Mutations in a minibinder designed against a TonB C-terminal domain-containing protein

The site on this target, a TonB C-terminal domain-containing protein from Methylopila, posed a mixed chemical problem. One helix presented a cluster of mostly positive charges followed by a greasy, methionine-rich stretch, and beside it lay strands with exposed backbone and another arginine. A 63-residue minibinder had to accommodate charged and nonpolar surfaces within one interface. All structures and binding effects described here were computed, and none was tested by experiment.

Target sequence: MRLVRRLALGLAALSLLASPATAAGPGWAKCSGDVVNTGGAPEPTRRDIEKYHRTIVGMIMMHMRPPGGAYLIRGRGRTVVRFTLDRTGKLLRAEVAETSGSASFDREAVKIVRRASDWFPAMPAGYPCAQKSFSQPISFSQRRTPVF

Starting binder sequence: MKIKEKYIFELEYDGEKVIFRIYLKDDTWYGNVAPADDDSLDNDDFAFPVDKKLAKGFIKYYQ

In silico complex, binder last:
Amino acid sequence: MRLVRRLALGLAALSLLASPATAAGPGWAKCSGDVVNTGGAPEPTRRDIEKYHRTIVGMIMMHMRPPGGAYLIRGRGRTVVRFTLDRTGKLLRAEVAETSGSASFDREAVKIVRRASDWFPAMPAGYPCAQKSFSQPISFSQRRTPVF
Amino acid sequence: MKIKEKYIFELEYDGEKVIFRIYLKDDTWYGNVAPADDDSLDNDDFAFPVDKKLAKGFIKYYQ
Repeated sequence: MRLVRRLALGLAALSLLASPATAAGPGWAKCSGDVVNTGGAPEPTRRDIEKYHRTIVGMIMMHMRPPGGAYLIRGRGRTVVRFTLDRTGKLLRAEVAETSGSASFDREAVKIVRRASDWFPAMPAGYPCAQKSFSQPISFSQRRTPVF
Repeated sequence: MKIKEKYIFELEYDGEKVIFRIYLKDDTWYGNVAPADDDSLDNDDFAFPVDKKLAKGFIKYYQ
């Protein structure tokens, strides 16, 4: 059975989904860190990169509330988290790039990325850089209260 | 090959509409997220496997 549910509200564009194509151009060839020996692996396609990016965003979205449903985030909040992954998908660092204006929202945004990072996949094998940085908006628009 | 327990959520995230699909296929739960105007929503190549508890918790929260 197919079930469609709408949760309407938001502040700004979901940039990771909206701009995975920035990795497909010259930016793909410019590493901010070390270039690695890929062992002759073929360069990732645009589709490989997009699949990787969608998985990252999907895992973040699935972790936007604590397990068990006990935490409530009320009102609006938007924090941009800048985080860096290595080639295995390991989180090297995560920091607030743009504050929401609330220390508690900002701390929760970083925690969301950290929890989700346990599930991040490895980069495509042919990706030439040792690490990749992301700037991900963590946006809280509307929340449901758990029912017991 | 058949998909069981398919759930589709139209969500608004950071001002953009996205479609989040969660489904059970061959005893494995999968997720798929894309911008709402992306024709590739039904493409399994963009699906990623998810933990069963995480998938069920996500569905319960957004149902």

In the starting model, binder F20, F48, V50, L54 and F58 covered the target helix between T55 and H63. Binder D38, S40, D45 and F46 faced its charged section, formed by R47, E50, K51 and R54, while binder Y13 and D14 reached the target strands at R78, P137 and S139. Each candidate was compared with the parent, meaning the best design up to that point.

Candidate 1. The mutation M1G removed the side chain of the binder's first residue, which had no persistent contact with the target. The candidate was predicted to bind more tightly and became the parent. G1 also stayed clear of the target, and the only contact gained was between binder E16 and target L11. The contacts offered no clear explanation for the gain.

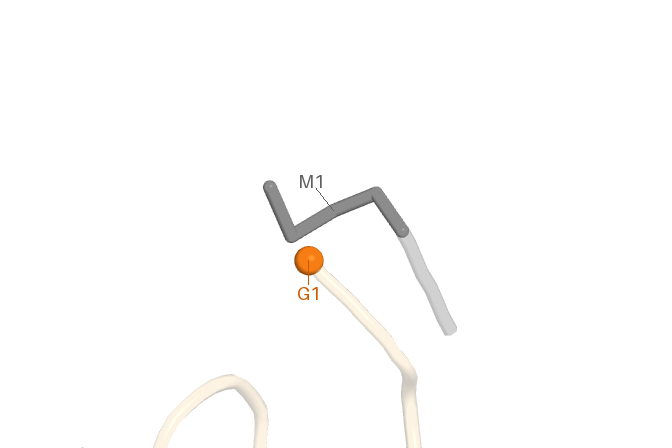
M1G, with the old binder overlaid on the new pose, the old side chain in gray and the new residue in orange; target residues, blue in these close-ups, are too distant to appear here. Throughout, dashed lines are the polar contacts of just the one model drawn; the text follows the consensus of the predictions, so the two can differ.

Candidate 2. E16D and F20L shortened two side chains on the binder's second strand. E16 had rested against target L11 and A12, and F20 against G58, M61 and M62. Predicted affinity fell, and the parent was kept. D16 made no lasting contact, and L20 reached only M62. Binder I22 moved against M62, but binder Y13 lost its hydrogen bond to the target P137 backbone. The smaller leucine may have covered the helix less well, although either mutation could have contributed.

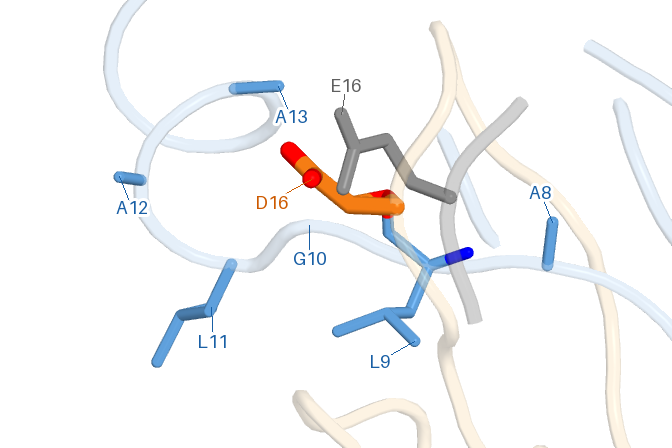
E16D, shown with target residues A8 to A13.

Candidate 3. E16K reversed the charge of the binder glutamate lying against target L11 and A12. Computed binding was essentially unchanged, so the parent stayed. The lysine still touched A12. Charge seemed to matter little here, as might be expected beside uncharged target residues.

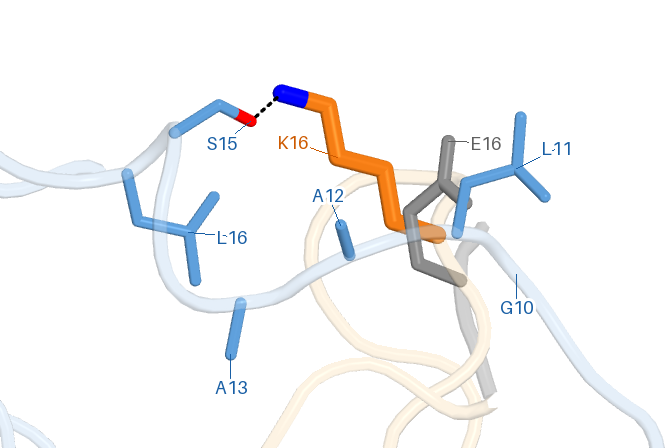
E16K, shown with target G10 to A13, S15 and L16.

Candidate 4. K53S replaced a lysine in the binder's helix that had no regular partner on the target. The candidate was predicted to bind about as well as the parent and was not adopted. S53 likewise found no partner. The pose shifted and binder E16 left target L11, which suggested that this contact was worth little.

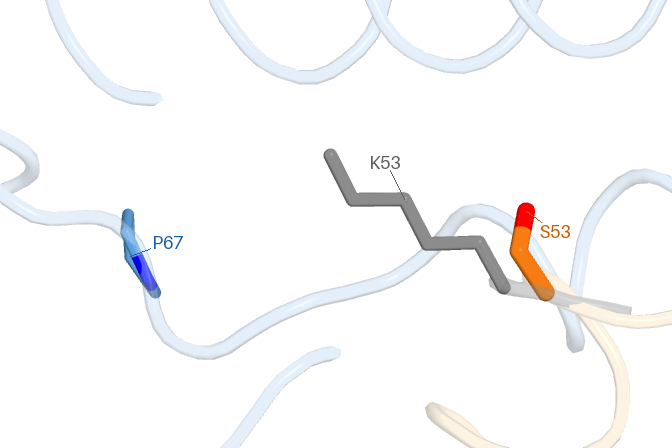
K53S, shown with target P67.

Candidate 5. D38Y and F48Y introduced tyrosines into two binder loop positions. D38 had formed a salt bridge with target R54 while lying near the like-charged E50, and F48 had sat on T55, G58 and M59. Computed binding went down sharply, and both mutations were discarded. Y38 only grazed E50, and in the shifted pose binder S40 lost its hydrogen bond to R54. Y48 kept the old contacts and added a hydrogen bond to the G58 backbone. Weaker engagement of R54 or the cost of placing a hydroxyl on a largely nonpolar patch could each have been responsible.

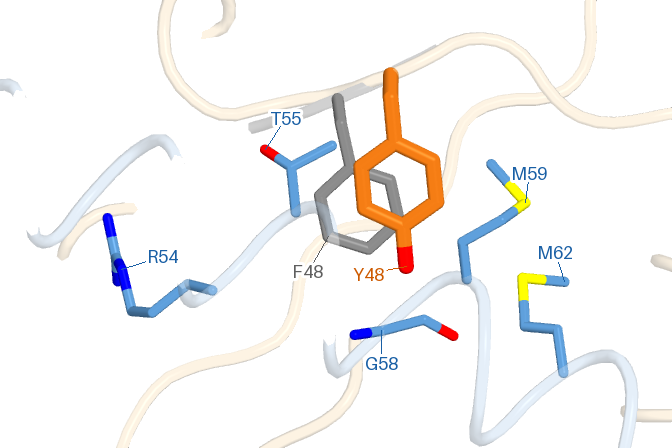
F48Y, shown with target R54, T55, G58, M59 and M62.

Candidate 6. F48Y was next paired with L11N, on the binder's first strand. Binder L11 had brushed target M61, while F48 had covered T55, G58 and M59. The pair was predicted to diminish binding greatly and was rejected. N11 hydrogen-bonded to the target P146 backbone and touched F148, and Y48 retained its neighbors. However, the pose moved, separating binder Y13 from target M64 and loosening binder D14 against R78. A second large loss cast suspicion on Y48, though asparagine might also have unsettled the strand leading to Y13.

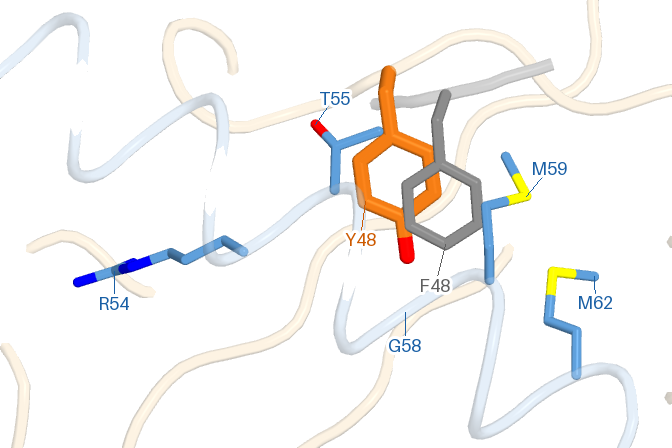
F48Y in the L11N candidate, shown with target R54, T55, G58, M59 and M62.

Candidate 7. N43D and A47S altered the binder loop facing the charged section of the helix. N43 had lightly touched target R47, and A47 had no consistent contact. Predicted affinity rose, and this candidate became the parent. D43 formed a salt bridge with R47, and with a shift in pose binder D45 gained one with target K51. S47 remained out of contact. Added negative charge opposite these basic residues was the likeliest cause, but the two mutations were not tested separately.

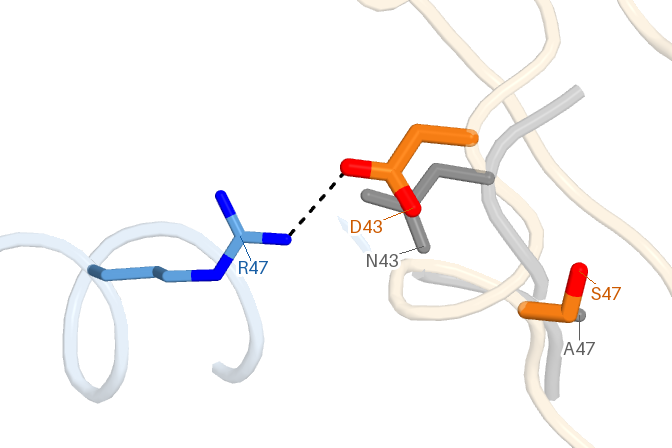
N43D and A47S, shown with target R47.

Candidate 8. D38N neutralized the binder aspartate that paired with target R54 near E50. F46Y added a hydroxyl to the ring lying across target R47, E50, K51 and R54. The candidate was predicted to bind more weakly, leaving the parent in place. N38 kept only a marginal contact with R54, whereas Y46 preserved the ring's contacts and hydrogen-bonded to R47. The new bond apparently did not offset the lost charge pair, or the hydroxyl carried a cost of its own.

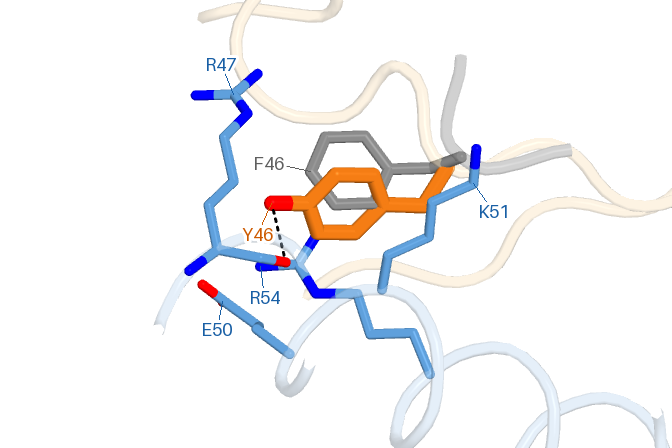
F46Y, shown with target R47, E50, K51 and R54.

Candidate 9. L54F and Y61R changed the binder's helix, where L54 had contacted target M62 and H63, and Y61 had leaned on R65. Predicted affinity fell steeply, and neither mutation was retained. F54 touched the same residues as the leucine, while R61 lay against target P66. The binder shifted, with F20 leaving target G58 and D14 losing its close fit against R78 and P137. The bulkier ring may have displaced the binder, and an arginine near target R65 may have been repelled.

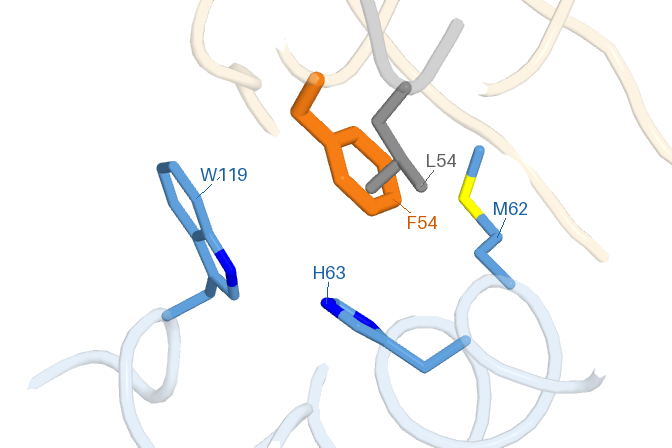
L54F, shown with target M62, H63 and W119.

Candidate 10. F46L and Y61M exchanged two aromatic binder residues for nonaromatic, hydrophobic ones. F46 had spanned target R47, E50, K51 and R54, and Y61 had touched R65. Computed binding hardly changed, and the parent was retained. L46 and M61 preserved those contacts. In the adjusted pose, binder N32 gained a hydrogen bond to target R54, while binder D45 lost its salt bridge with K51. Neither position appeared to require a ring, and position 46 probably served to cover the hydrocarbon stems of the charged side chains.

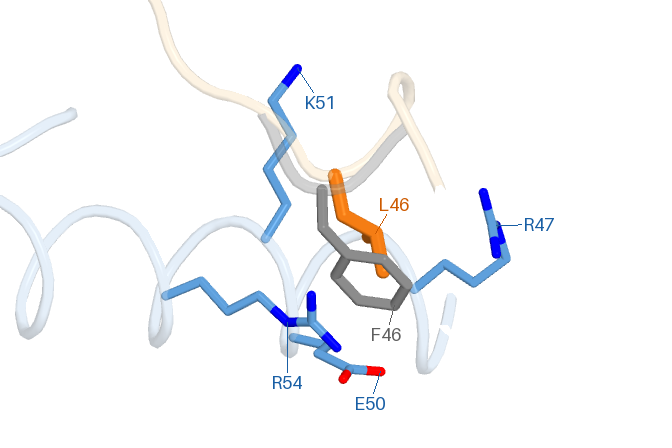
F46L, with the old binder overlaid on the new pose, shown with target R47, E50, K51 and R54.

Candidate 11. L54N and F58H made the binder's helix more polar. L54 had lain against target M62 and H63, and F58 against M62. This candidate was predicted to bind much worse and was set aside. H58 still met M62, but N54 only skimmed M62, H63 and R65, and binder F20 slipped off target G58. Polar groups were probably poor partners for the methionine, since burying them costs hydration with little in return, though the loss could not be assigned to either mutation.

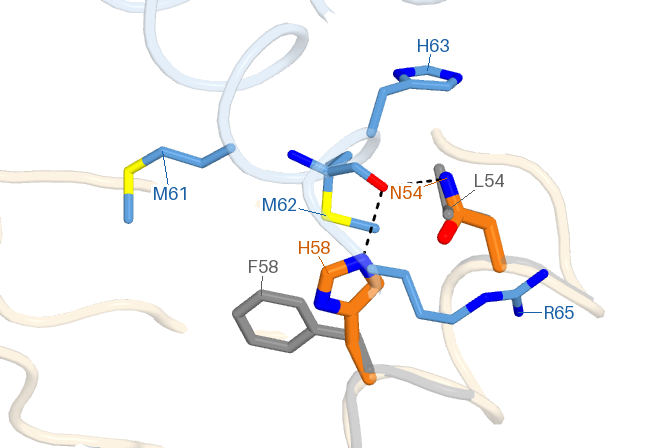
L54N and F58H, with the old binder overlaid on the new pose, shown with target M61, M62, H63 and R65.

Candidate 12. F46E alone placed an acid where the binder's ring had covered target R47, E50, K51 and R54. Computed binding went down markedly, so the parent stood. E46 touched only K51, and the shifted binder lost both the S40 hydrogen bond to target R54 and the D45 salt bridge with R47. Although the surroundings were mostly positive, this position seemed to need nonpolar bulk, consistent with the tolerance of leucine. Repulsion from target E50 may have added to the penalty.

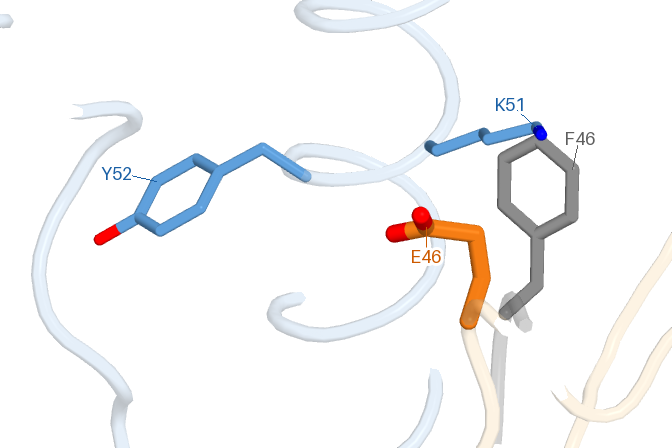
F46E, with the old binder overlaid on the new pose, shown with target K51 and Y52.

Candidate 13. D14Q replaced the binder aspartate that touched target P137 and formed a salt bridge with R78. The mutation was predicted to diminish binding severely and was not kept. Q14 made only glancing contact with target S15 and L16. Binder Y13 lost both M64 and its hydrogen bond to the P137 backbone, and binder F20 left G58. This single change suggested that the short, charged aspartate held the adjacent part of the binder against the target strands.

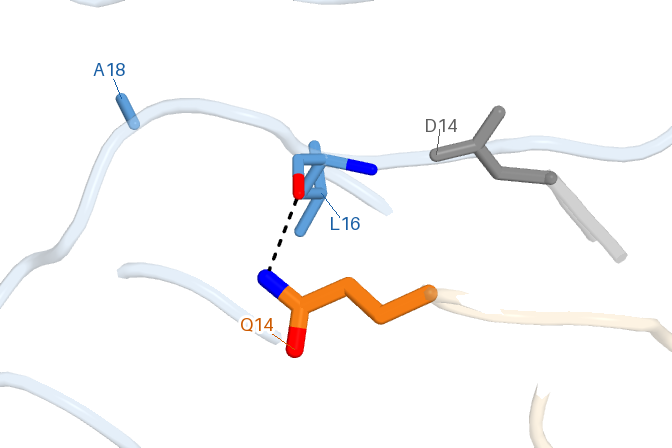
D14Q, with the old binder overlaid on the new pose, shown with target L16 and A18.

Candidate 14. F20K and L54I changed two binder residues that shared target M62, with F20 also contacting G58 and M61, and L54 also contacting H63. Predicted affinity fell a long way, and the parent remained. The binder adopted a different pose, in which K20 touched M62 and hydrogen-bonded to its backbone, while I54 lay against target W119 and P121. A charge on the methionine patch was a plausible cause of the rearrangement, but the altered branching at position 54 could not be excluded.

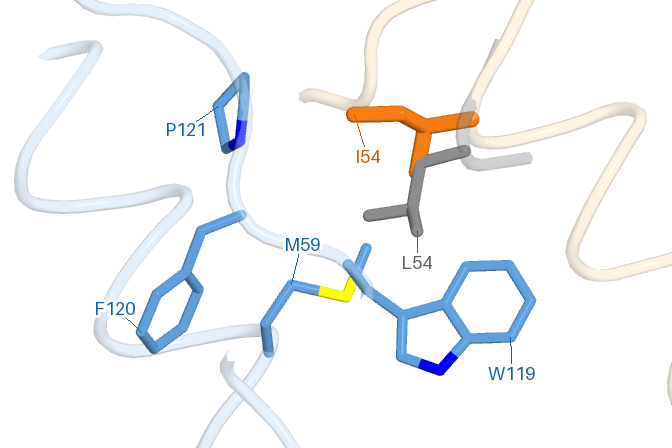
L54I, with the old binder overlaid on the new pose, shown with target M59, W119, F120 and P121.

Candidate 15. F48S shrank the binder side chain over target T55, G58 and M59, and L54W enlarged the one beside M62 and H63. The candidate was predicted to bind far more weakly and was dropped. Its placement on the target was too uncertain for contacts to be assigned. Serine might have left the helix uncovered and tryptophan might have crowded it, but both ideas rested on general chemistry alone.

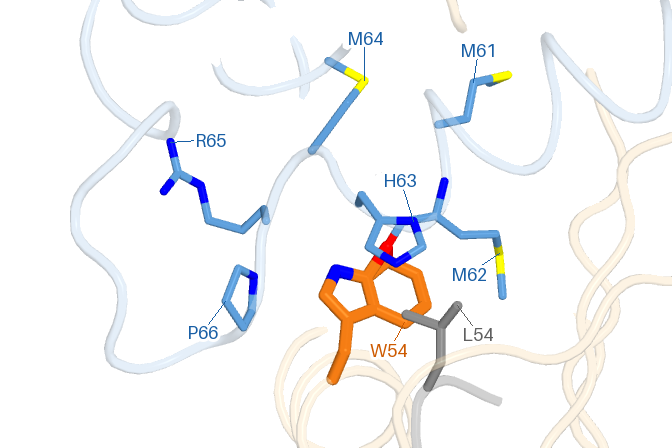
L54W, shown with target residues M61 to P66.

Candidate 16. I22V and P35V placed valines in the binder's second and third strands. I22 had made slight contact with target M62, and P35 with R54. The pair was predicted to boost binding and was carried forward in a new parent. V22 still only brushed M62, and V35 had no stable contact. As the pose shifted, target R54 lost its salt bridge with binder D38 but gained hydrogen bonds to binder N32 and the V33 backbone. The benefit was probably indirect, perhaps because valine suits a strand better than proline does, although neither mutation was isolated.

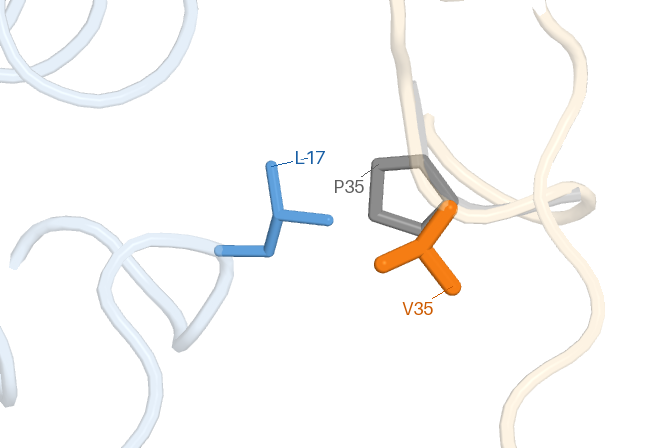
P35V, with the old binder overlaid on the new pose, shown with target L17.

Candidate 17. F20M and F46Y modified the binder rings that covered target G58, M61 and M62, and target R47, E50, K51 and R54, respectively. Computed binding went down, and the parent was unchanged. M20 kept both methionines but lost G58, which binder V33 now touched. Y46 again hydrogen-bonded to R47. As with leucine earlier, the replacement at position 20 failed to reach the glycine, suggesting that a flat ring fitted there best. However, F46Y had now appeared in two weaker predictions and could have shared the blame.

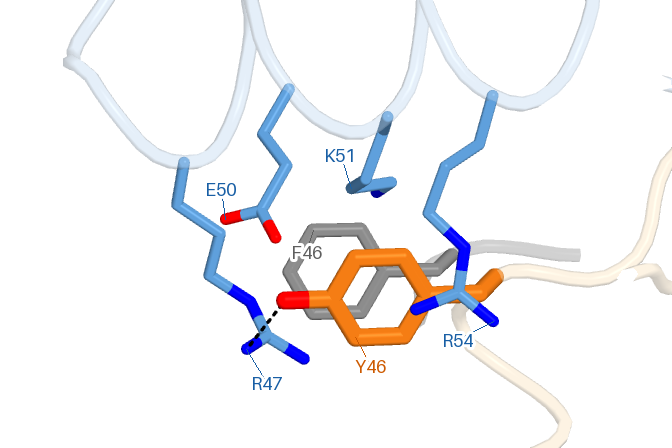
F46Y in the F20M candidate, shown with target R47, E50, K51 and R54.

Candidate 18. D14S was combined with F48Y. Binder D14 had contacted target L11 and P137 and paired with R78, while F48 had covered T55, G58, M59 and M62. The candidate was predicted to bind much worse and was not taken forward. S14 hydrogen-bonded to the P137 backbone and, through its own backbone, to S139, but the salt bridge with R78 was gone. Y48 no longer reached M62, and binder D38 regained its salt bridge with R54. The result agreed with a need for charge at position 14 and with a penalty for tyrosine at 48, without separating them.

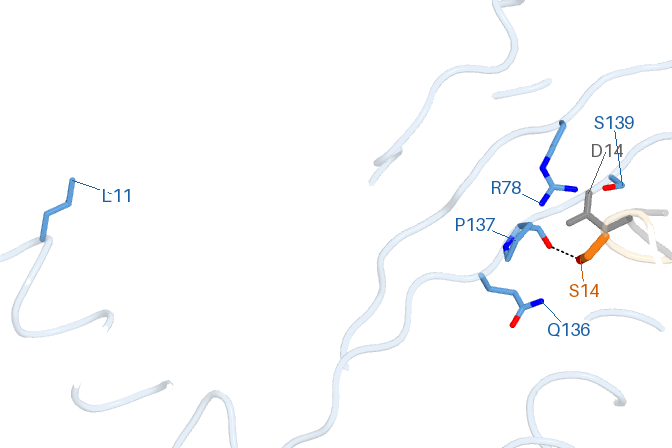
D14S, shown with target L11, R78, Q136, P137 and S139.

Candidate 19. F46R and F48T replaced both phenylalanines in the binder loop, which together had covered the target helix from R47 to M62. Predicted affinity fell drastically, and the parent was kept. No reliable binding arrangement emerged, so individual contacts could not be read. Arginine probably faced repulsion from the basic cluster, and threonine offered much less nonpolar surface.

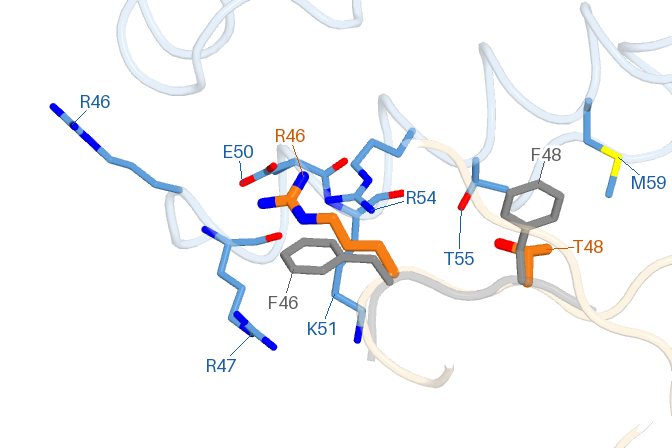
Binder F46R and F48T, superposed on the parent's pose, shown with target R46, R47, E50, K51, R54, T55 and M59.

The best design overall was candidate 16, which carried M1G, I22V, P35V, N43D and A47S. It was predicted to bind far more tightly than the starting design, and its interface was modeled with confidence.

Final binder sequence: GKIKEKYIFELEYDGEKVIFRVYLKDDTWYGNVAVADDDSLDDDDFSFPVDKKLAKGFIKYYQ

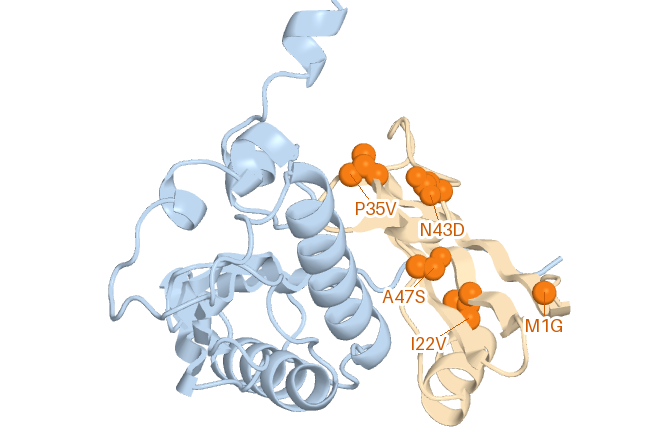
The final complex, with the target in pale blue, the binder in pale orange and the side chains that differ from the start as orange spheres.

The predictions favored a close-fitting nonpolar cover over the target helix from T55 to H63, supplied by binder F20, F48, L54 and F58, with V50 alongside. Every candidate that changed one of those four positions had weaker computed binding, though always with a second mutation present. On that evidence, polar or charged replacements, tyrosine at 48 and larger residues at 54 were best avoided.

At the charged section, the predictions favored a hydrophobic residue at binder position 46, either phenylalanine or leucine, with the acids placed around it: D43 and D45 toward target R47 and K51. Target R54 was served by hydrogen bonds from binder N32, S40 and the V33 backbone, and its salt bridge with D38 appeared dispensable. At the target strands, the models favored aspartate at binder position 14 opposite R78, next to Y13 bonded to the P137 backbone. Binder positions 16, 53 and 61 tolerated some change. The clearest things to avoid, each predicted to be very costly on its own, were an acid at position 46 and a neutral glutamine in place of D14.